Researcher: The target is SprT-like domain-containing protein.

Target sequence: MRDDKWLLARLDHLWSNHFSDVAQINPVFIRFGRYARLRFGSIRLDRKTKKTYIIISGMFKDGRFPQEIVDHTIAHELCHYAHGFSSPHKRLHKFPHEGGVIRRELEDRGLIHLYKAYREWIRGYRKELREYYRVGRYLHKR

Starting binder: SVLEIYSSLLLEVIDVLGDDAPEIGVGDDDDPSPDPDPNPDIDDPEDFKRFLRRFLRQLIDDSQGNPERRERLRRILRELEAQ

Modelled complex:
Amino acid sequence: MRDDKWLLARLDHLWSNHFSDVAQINPVFIRFGRYARLRFGSIRLDRKTKKTYIIISGMFKDGRFPQEIVDHTIAHELCHYAHGFSSPHKRLHKFPHEGGVIRRELEDRGLIHLYKAYREWIRGYRKELREYYRVGRYLHKR
Amino acid sequence: SVLEIYSSLLLEVIDVLGDDAPEIGVGDDDDPSPDPDPNPDIDDPEDFKRFLRRFLRQLIDDSQGNPERRERLRRILRELEAQ
């Protein structure tokens, strides 16, 4: 099972190899959070302490999920950090998810393969989610 | 039953998100919950509704750059609150 040390190593790898121009100008922490099927990660800035927190769903502790999907999730949050969201960097966009800015940033940084792997994976995963919640409804009917 | 309604609304949310999986809430929050939201308890109607309300509010906030998605999510939230 993956742990927070493994997760930190993934963050360090992605930052140094693909985001090296993005200075870490405040403390940035990463950890696994609660098991969540529907939201894979988050980034926020604690305005009191000036620390940034990246939280990855505890679902991804399980090695059955491809490393590329975890890497995509981390890289997504690093894009927000680089764009000035939850970050002391200059804000570069009005909204964090406007107009394909994350996809474009990943592509520009040589990470389009993570985006493509994610797009393929999420289609299958979404079908599993639908079956999971559909079965729950039928169980309640019984 | 109301649980069937909540499950159907969750499936609508999943459909709105499509291939663009739920993006992460980005924000500065003085009293944050830093974890991604937990999953709904499908056996507890009040917990399921509370989860959906919170999840929808977060997704609506994340969709400010996507007015079509934002409006679809707002429509689902209005239906939820009518229950």
């Amino acid at each position: 099972m993956r742990d927070d040390k493994w997760l930190l190593a993934r963050l360090d790898h992605l930052w140094s190899n693909h985001f090296s121009d993005v200075a870490q100008i405040n403390p940035v922490f990463i950890r696994f959070g609660r098991y969540a099927r529907l939201r894979f990660g988050s980034i926020r800035l604690d305005r009191k302490t000036k620390k940034t927190y990246i939280i990855i769903s505890g679902m991804f502790k399980d090695g059955r999920f491809p490393q590329e999907i975890v890497d995509h999730t981390i890289a997504h949050e690093l894009c927000h950090y680089a764009h000035g969201f939850s970050s002391p960097h200059k804000r570069l966009h009005k909204f964090p998810h406007e107009g394909g800015v994350i996809r474009r940033e990943l592509e520009d940084r040589g990470l389009i393969h993570l985006y493509k792997a994610y797009r393929e994976w999420i289609r299958g995963y979404r079908k599993e989610l639908r079956e999971y919640y559909r079965v729950g409804r039928y169980l309640h009917k019984r | 039953s109301v649980l069937e309604i909540y499950s159907s609304l969750l499936l609508e949310v999943i459909d709105v998100l499509g291939d663009d999986a739920p993006e992460i809430g980005v924000g500065d929050d003085d009293d944050p919950s830093p974890d991604p939201d937990p999953n709904p308890d499908i056996d507890d109607p009040e917990d399921f509704k509370r989860f959906l309300r919170r999840f929808l509010r977060q997704l609506i906030d994340d969709s400010q750059g996507n007015p079509e998605r934002r409006e679809r999510l707002r429509r689902i939230l209005r239906e939820l609150e009518a229950q």

Modeller: All structures and binding effects discussed here are predictions, not measurements.

Researcher: Would phenylalanine in place of the binder's Pro38, with leucine in place of Ile42, strengthen its grip on the target?

Modeller: No, the predicted grip weakens. Pro38 rests against target Arg34, and Ile42 against target Tyr133 and Gly136. Neither replacement in this loop keeps a steady contact, and the binder shifts. Either substitution could be responsible, and the starting design remains the running best.

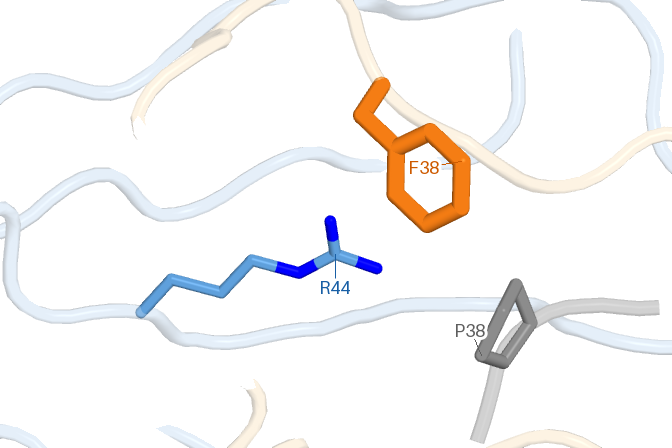
Phenylalanine (orange) in place of Pro38 (gray), with target Arg44 (blue) and the old binder overlaid on the new pose. The close-ups each come from a single predicted structure, whose polar contacts are dashed; some don't hold up in repeat predictions, and the text doesn't count them.

Researcher: Imagine the running best with tryptophan in place of Gly18 and tyrosine in place of Pro38. How would its affinity compare?

Modeller: Predicted affinity is lower. Gly18's backbone hydrogen-bonds to target Arg126, whereas tryptophan lies against target Ile122, Arg123 and Arg126. Position 38 trades target Arg34 for Ala36. The binder moves and its Asp19 and Ala21 lose contacts, so the added bulk may displace the loop.

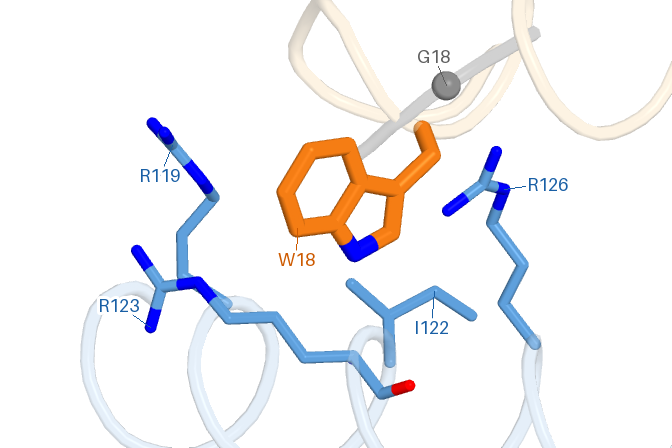
Tryptophan in place of Gly18, with target Arg119, Ile122, Arg123 and Arg126.

Researcher: Weaker or stronger: the binder with asparagine in place of Ser8?

Modeller: Neither, as modelled. Ser8, in the first helix, has no steady partner, and asparagine only grazes target Arg137. Some loop contacts rearrange, but this position seems peripheral. The starting design stays.

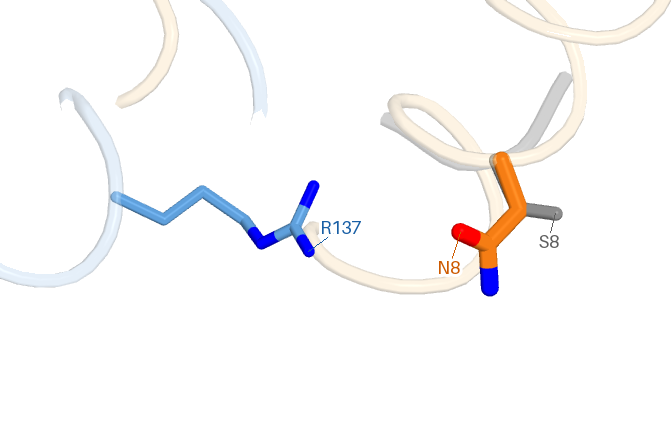
Asparagine in place of Ser8, with target Arg137.

Researcher: Would leucine in place of Ala21 tighten the binder's hold?

Modeller: Yes, predicted binding strengthens, and this variant becomes the running best. The contacts don't readily explain why. In this loop, alanine touches target Phe40 and Tyr118 and hydrogen-bonds to the latter through its backbone, while leucine only brushes target Tyr118 and Ile122. The benefit may be indirect: binder Asp19 now meets target Ile122, and binder Asp35's backbone bonds to target Arg34.

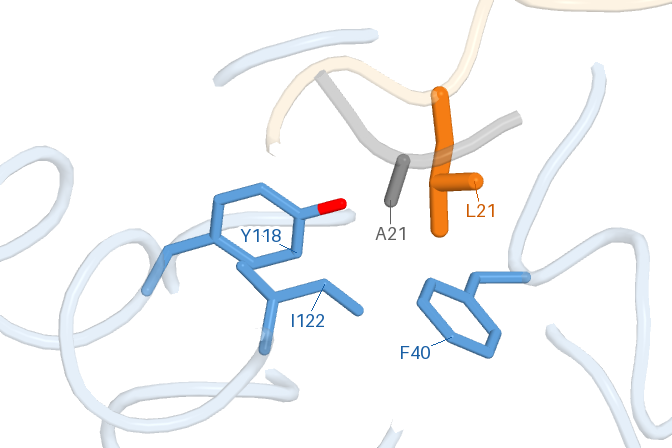
Leucine in place of Ala21, with target Phe40, Tyr118 and Ile122.

Researcher: Suppose a variant differs from the running best only by asparagine in place of Asp43. How does its affinity compare?

Modeller: It is computed to be comparable, so the substitution isn't kept. Neither loop residue steadily touches the target here, which may be why removing the charge matters little.

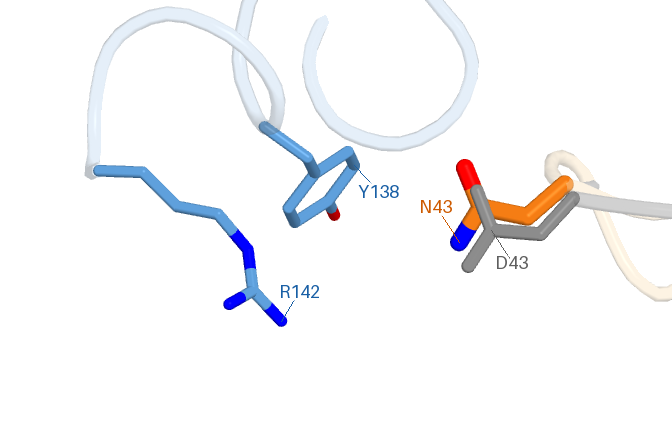
Asparagine in place of Asp43, with target Tyr138 and Arg142.

Researcher: Weaker or stronger: phenylalanine in place of Leu10, together with serine in place of Glu23?

Modeller: Much weaker, in the prediction. On the first helix, phenylalanine meets target Leu38 and Tyr133, as leucine does. In the loop, serine keeps glutamate's contact with target His76 but lacks its backbone hydrogen bond to target His97. That loss or a poorly fitting ring could be the cause; this variant can't separate them.

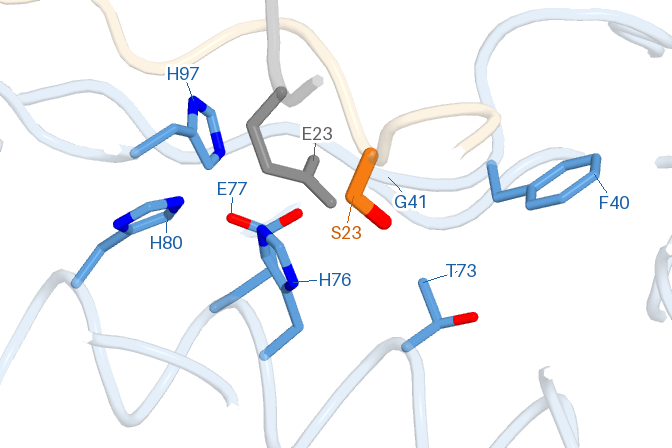
Serine in place of Glu23, with target residues including His76, Glu77, His80 and His97.

Researcher: Would tyrosine in place of Gly18 and alanine in place of Asp35 strengthen the grip?

Modeller: No, the modelled grip is far weaker. Tyrosine leans on target Ile122 and Arg126 but gives up glycine's backbone bond to Arg126. Alanine loses the backbone bond to target Arg34 and just skims target Arg39. The binder shifts, breaking its Asp19 salt bridge with target Arg119. Both aromatic replacements of Gly18 accompany a displaced pose, suggesting that the loop needs glycine's smallness or flexibility, though neither comes alone.

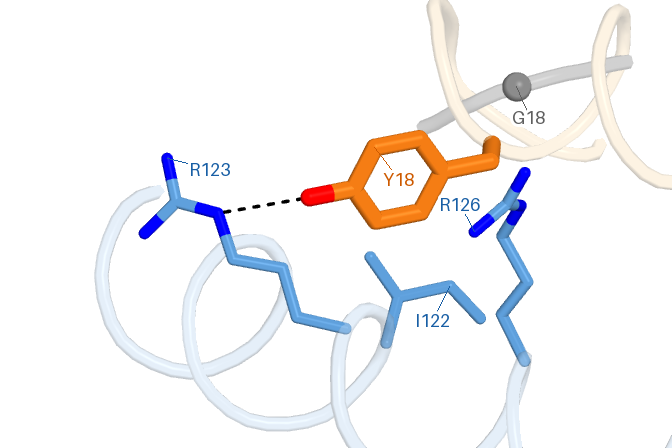
Tyrosine in place of Gly18, with target Ile122, Arg123 and Arg126.

Researcher: Picture the running best with just tyrosine in place of Leu10. What happens to affinity?

Modeller: It is predicted to fall sharply. Leucine nestles against target Leu38 and Tyr133, but the tyrosine variant can't be placed reliably, so its contacts are unknown. Together with the phenylalanine variant, this suggests that an aromatic ring fits poorly here.

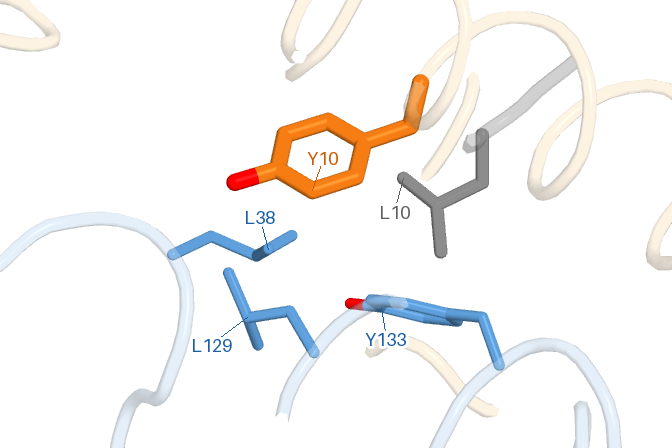
Tyrosine in place of Leu10, with target Leu38, Leu129 and Tyr133.

Researcher: Weaker or stronger: the binder with isoleucine in place of Gly65?

Modeller: Far weaker, by prediction. Gly65, in the loop after the second helix, hardly reaches target Phe95, and isoleucine has no lasting contact. That seems too little to explain the drop. Glycine may allow a bend that a branched residue resists, and distant contacts do change: binder Gly27 and Pro36 lose backbone bonds to target Ser86 and Arg34, respectively.

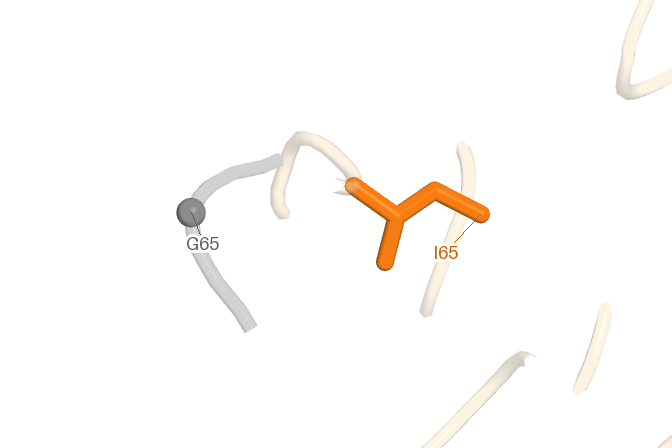
Isoleucine in place of Gly65, with the old binder overlaid on the new pose and no target residue near enough to draw.

Researcher: Would alanine in place of Glu23 strengthen binding?

Modeller: No, predicted binding stays roughly where it is, and Glu23 remains. Alanine preserves both the contact with target His76 and the backbone bond to target His97, so the acidic side chain looks dispensable. That points toward Phe10 as the problem in the earlier pair, although serine could carry its own cost.

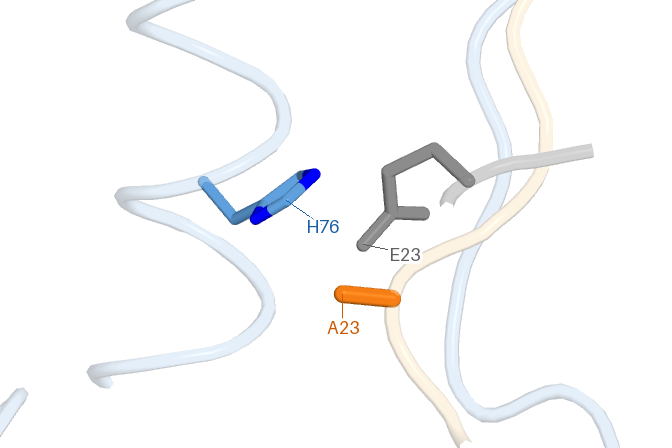
Alanine in place of Glu23, with target His76 and the old binder overlaid on the new pose.

Researcher: Imagine tyrosine in place of Ile14 and alanine in place of Asp43. How would affinity compare with the running best?

Modeller: It is expected to be lower. Ile14, in the first helix, touches target Arg126. Tyrosine also reaches target Leu38 and Leu129 and hydrogen-bonds to that Leu38's backbone, while position 43 still has no steady partner. However, binder Asp15 and Asp19 lose their salt bridges to target Arg130 and Arg126, respectively. The ring may gain its contacts at its neighbours' expense.

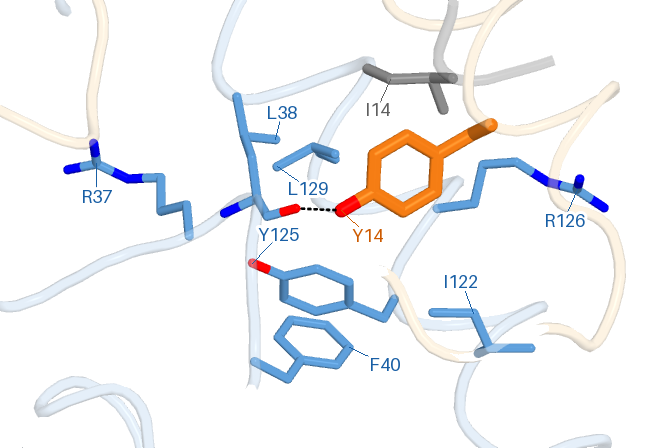
Tyrosine in place of Ile14, with target residues including Leu38, Arg126 and Leu129.

Researcher: Weaker or stronger: methionine in place of Phe51, plus leucine in place of Gly65?

Modeller: Much weaker, as computed. Phe51, on the second helix, sits against target Leu38, and Gly65 grazes target Phe95. Neither replacement holds a contact, and the binder repositions. Lost hydrophobic packing may matter, but replacing Gly65 with isoleucine is very costly by itself, so methionine can't be singled out.

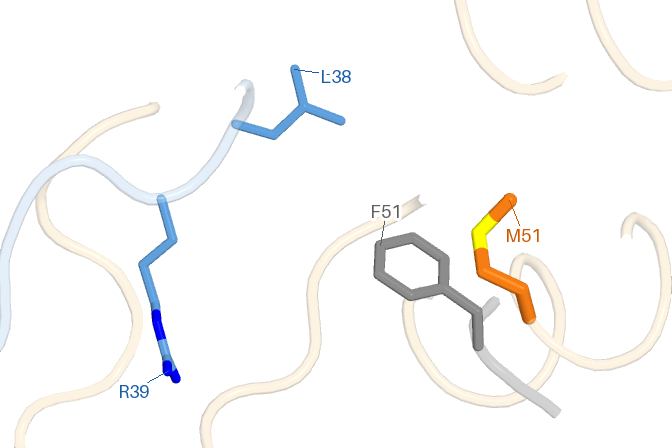
Methionine in place of Phe51, with target Leu38 and Arg39.

Researcher: Would leucine in place of Pro36 and aspartate in place of Asn39 strengthen the grip?

Modeller: Yes, modelled binding strengthens, and both loop substitutions join Leu21 in the running best. Leucine keeps proline's backbone bond to target Arg34 and adds packing against target Ala36, Arg39, Gly41, Ile55 and Ser57. Aspartate loses asparagine's bond to the backbone of target Tyr35, but keeps the one to target Arg37 and adds a salt bridge with that arginine. Fuller packing and charge pairing could both contribute.

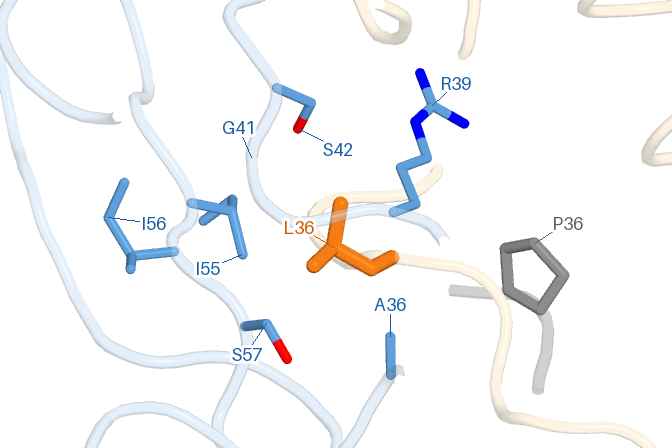
Leucine in place of Pro36, with target residues including Arg39, Ile55 and Ser57, and the old binder overlaid on the new pose.

Researcher: Take that running best with only tyrosine in place of Asp39. How does affinity compare?

Modeller: Predicted affinity is far lower. Tyrosine still touches target Arg37 and gains a hydrogen bond to target Tyr132, but forfeits the salt bridge and the bond to Arg37's backbone. A short, polar side chain, particularly an acidic one, appears to suit this spot.

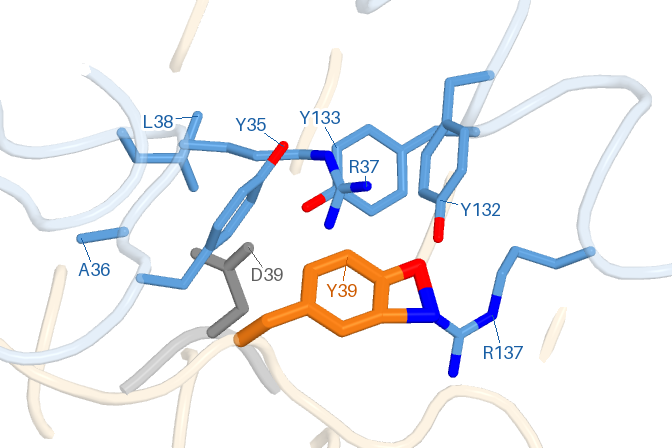
Tyrosine in place of Asp39, with target residues including Ala36, Arg37 and Tyr132.

Researcher: Weaker or stronger: tyrosine in place of Ile42, with glutamate in place of Asp62?

Modeller: Weaker, according to the prediction. Tyrosine retains isoleucine's packing against target Tyr132 and Tyr133, reaches target Arg137 and Tyr138, and hydrogen-bonds to Tyr133, but loses the backbone bond to Tyr138. On the second helix, Asp62 hydrogen-bonds to target His97, while the longer glutamate pairs with target Arg39 instead. The new interactions apparently don't repay those lost, though either substitution could be at fault.

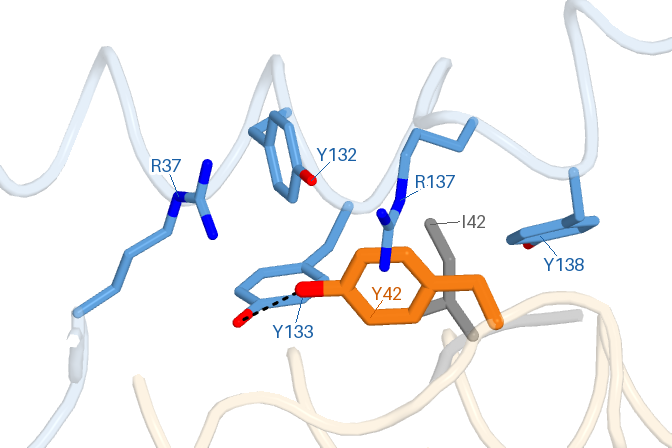
Tyrosine in place of Ile42, with target Arg37, Tyr132, Tyr133, Arg137 and Tyr138.

Researcher: Would glutamine in place of Ile24 and asparagine in place of Asp43 strengthen the hold?

Modeller: Yes, predicted binding is stronger, and both are kept. In the loop, glutamine lies against target Arg39 as isoleucine does, and adds a backbone-to-backbone hydrogen bond with target Gly41. Binder Leu21 also settles against target Phe40 and His76. Asparagine has no steady contact, giving up the salt bridge that Asp43 makes with target Lys141 in this background. Since that substitution alone changes little in an earlier variant, Gln24 is the likelier contributor, perhaps by reshaping the loop.

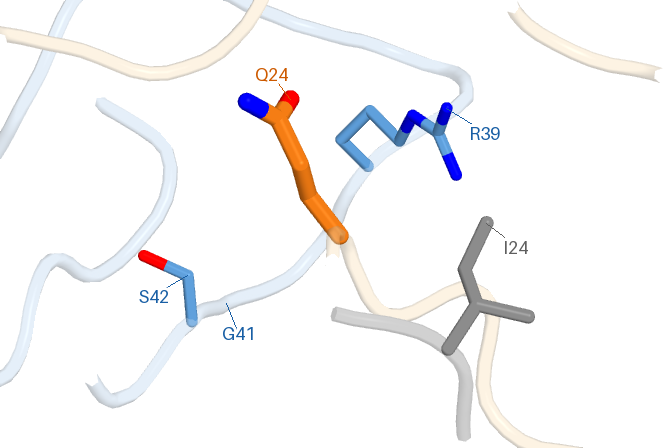
Glutamine in place of Ile24, with target Arg39, Gly41 and Ser42, and the old binder overlaid on the new pose.

Researcher: Which design is best overall?

Modeller: That last variant, carrying Leu21, Gln24, Leu36, Asp39 and Asn43. It is predicted to bind far better than the start, and its interface is modelled with confidence.

Final sequence: SVLEIYSSLLLEVIDVLGDDLPEQGVGDDDDPSPDLDPDPDINDPEDFKRFLRRFLRQLIDDSQGNPERRERLRRILRELEAQ

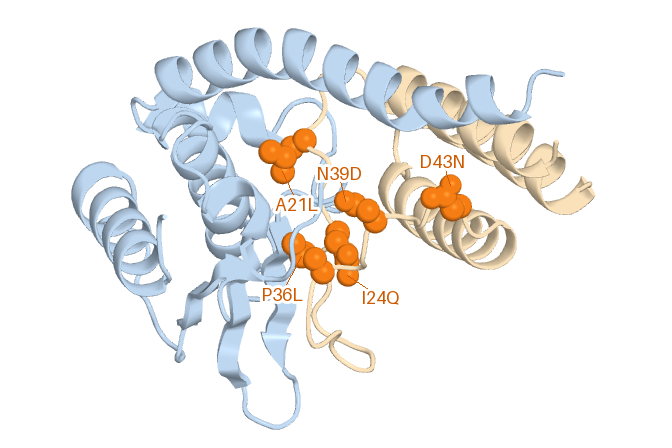
The whole final complex, with the target pale blue, the binder pale orange and side chains that differ from the start as orange spheres.

Researcher: What does this target want from a binder?

Modeller: The predictions favor hydrophobic packing flanked by acidic residues. Binder Leu10, Ile14 and Phe51 gather around target Leu38. Leucine suits binder position 21, beside target Phe40 and Tyr118, and appears to suit position 36, beside target Ile55. Aspartates answer the target's arginines: binder Asp15 pairs with Arg130, Asp19 with Arg119, Arg123 and Arg126, Asp35 with Arg31 and Arg34, and Asp39 with Arg37.

They also favor a loop that hydrogen-bonds through its backbone, as binder Pro22 and Gln24 do with target Phe40 and Gly41. Binder positions 8 and 23 tolerate asparagine and alanine, respectively, and position 43 needs no charge.

They argue for keeping binder Gly18, Gly65, Pro38, Ile42 and Asp62, and against aromatic rings at positions 10, 14, 18 and 39. Those warnings are firmest at 10, 39 and 65, where single substitutions show the cost; the rest rely on paired changes.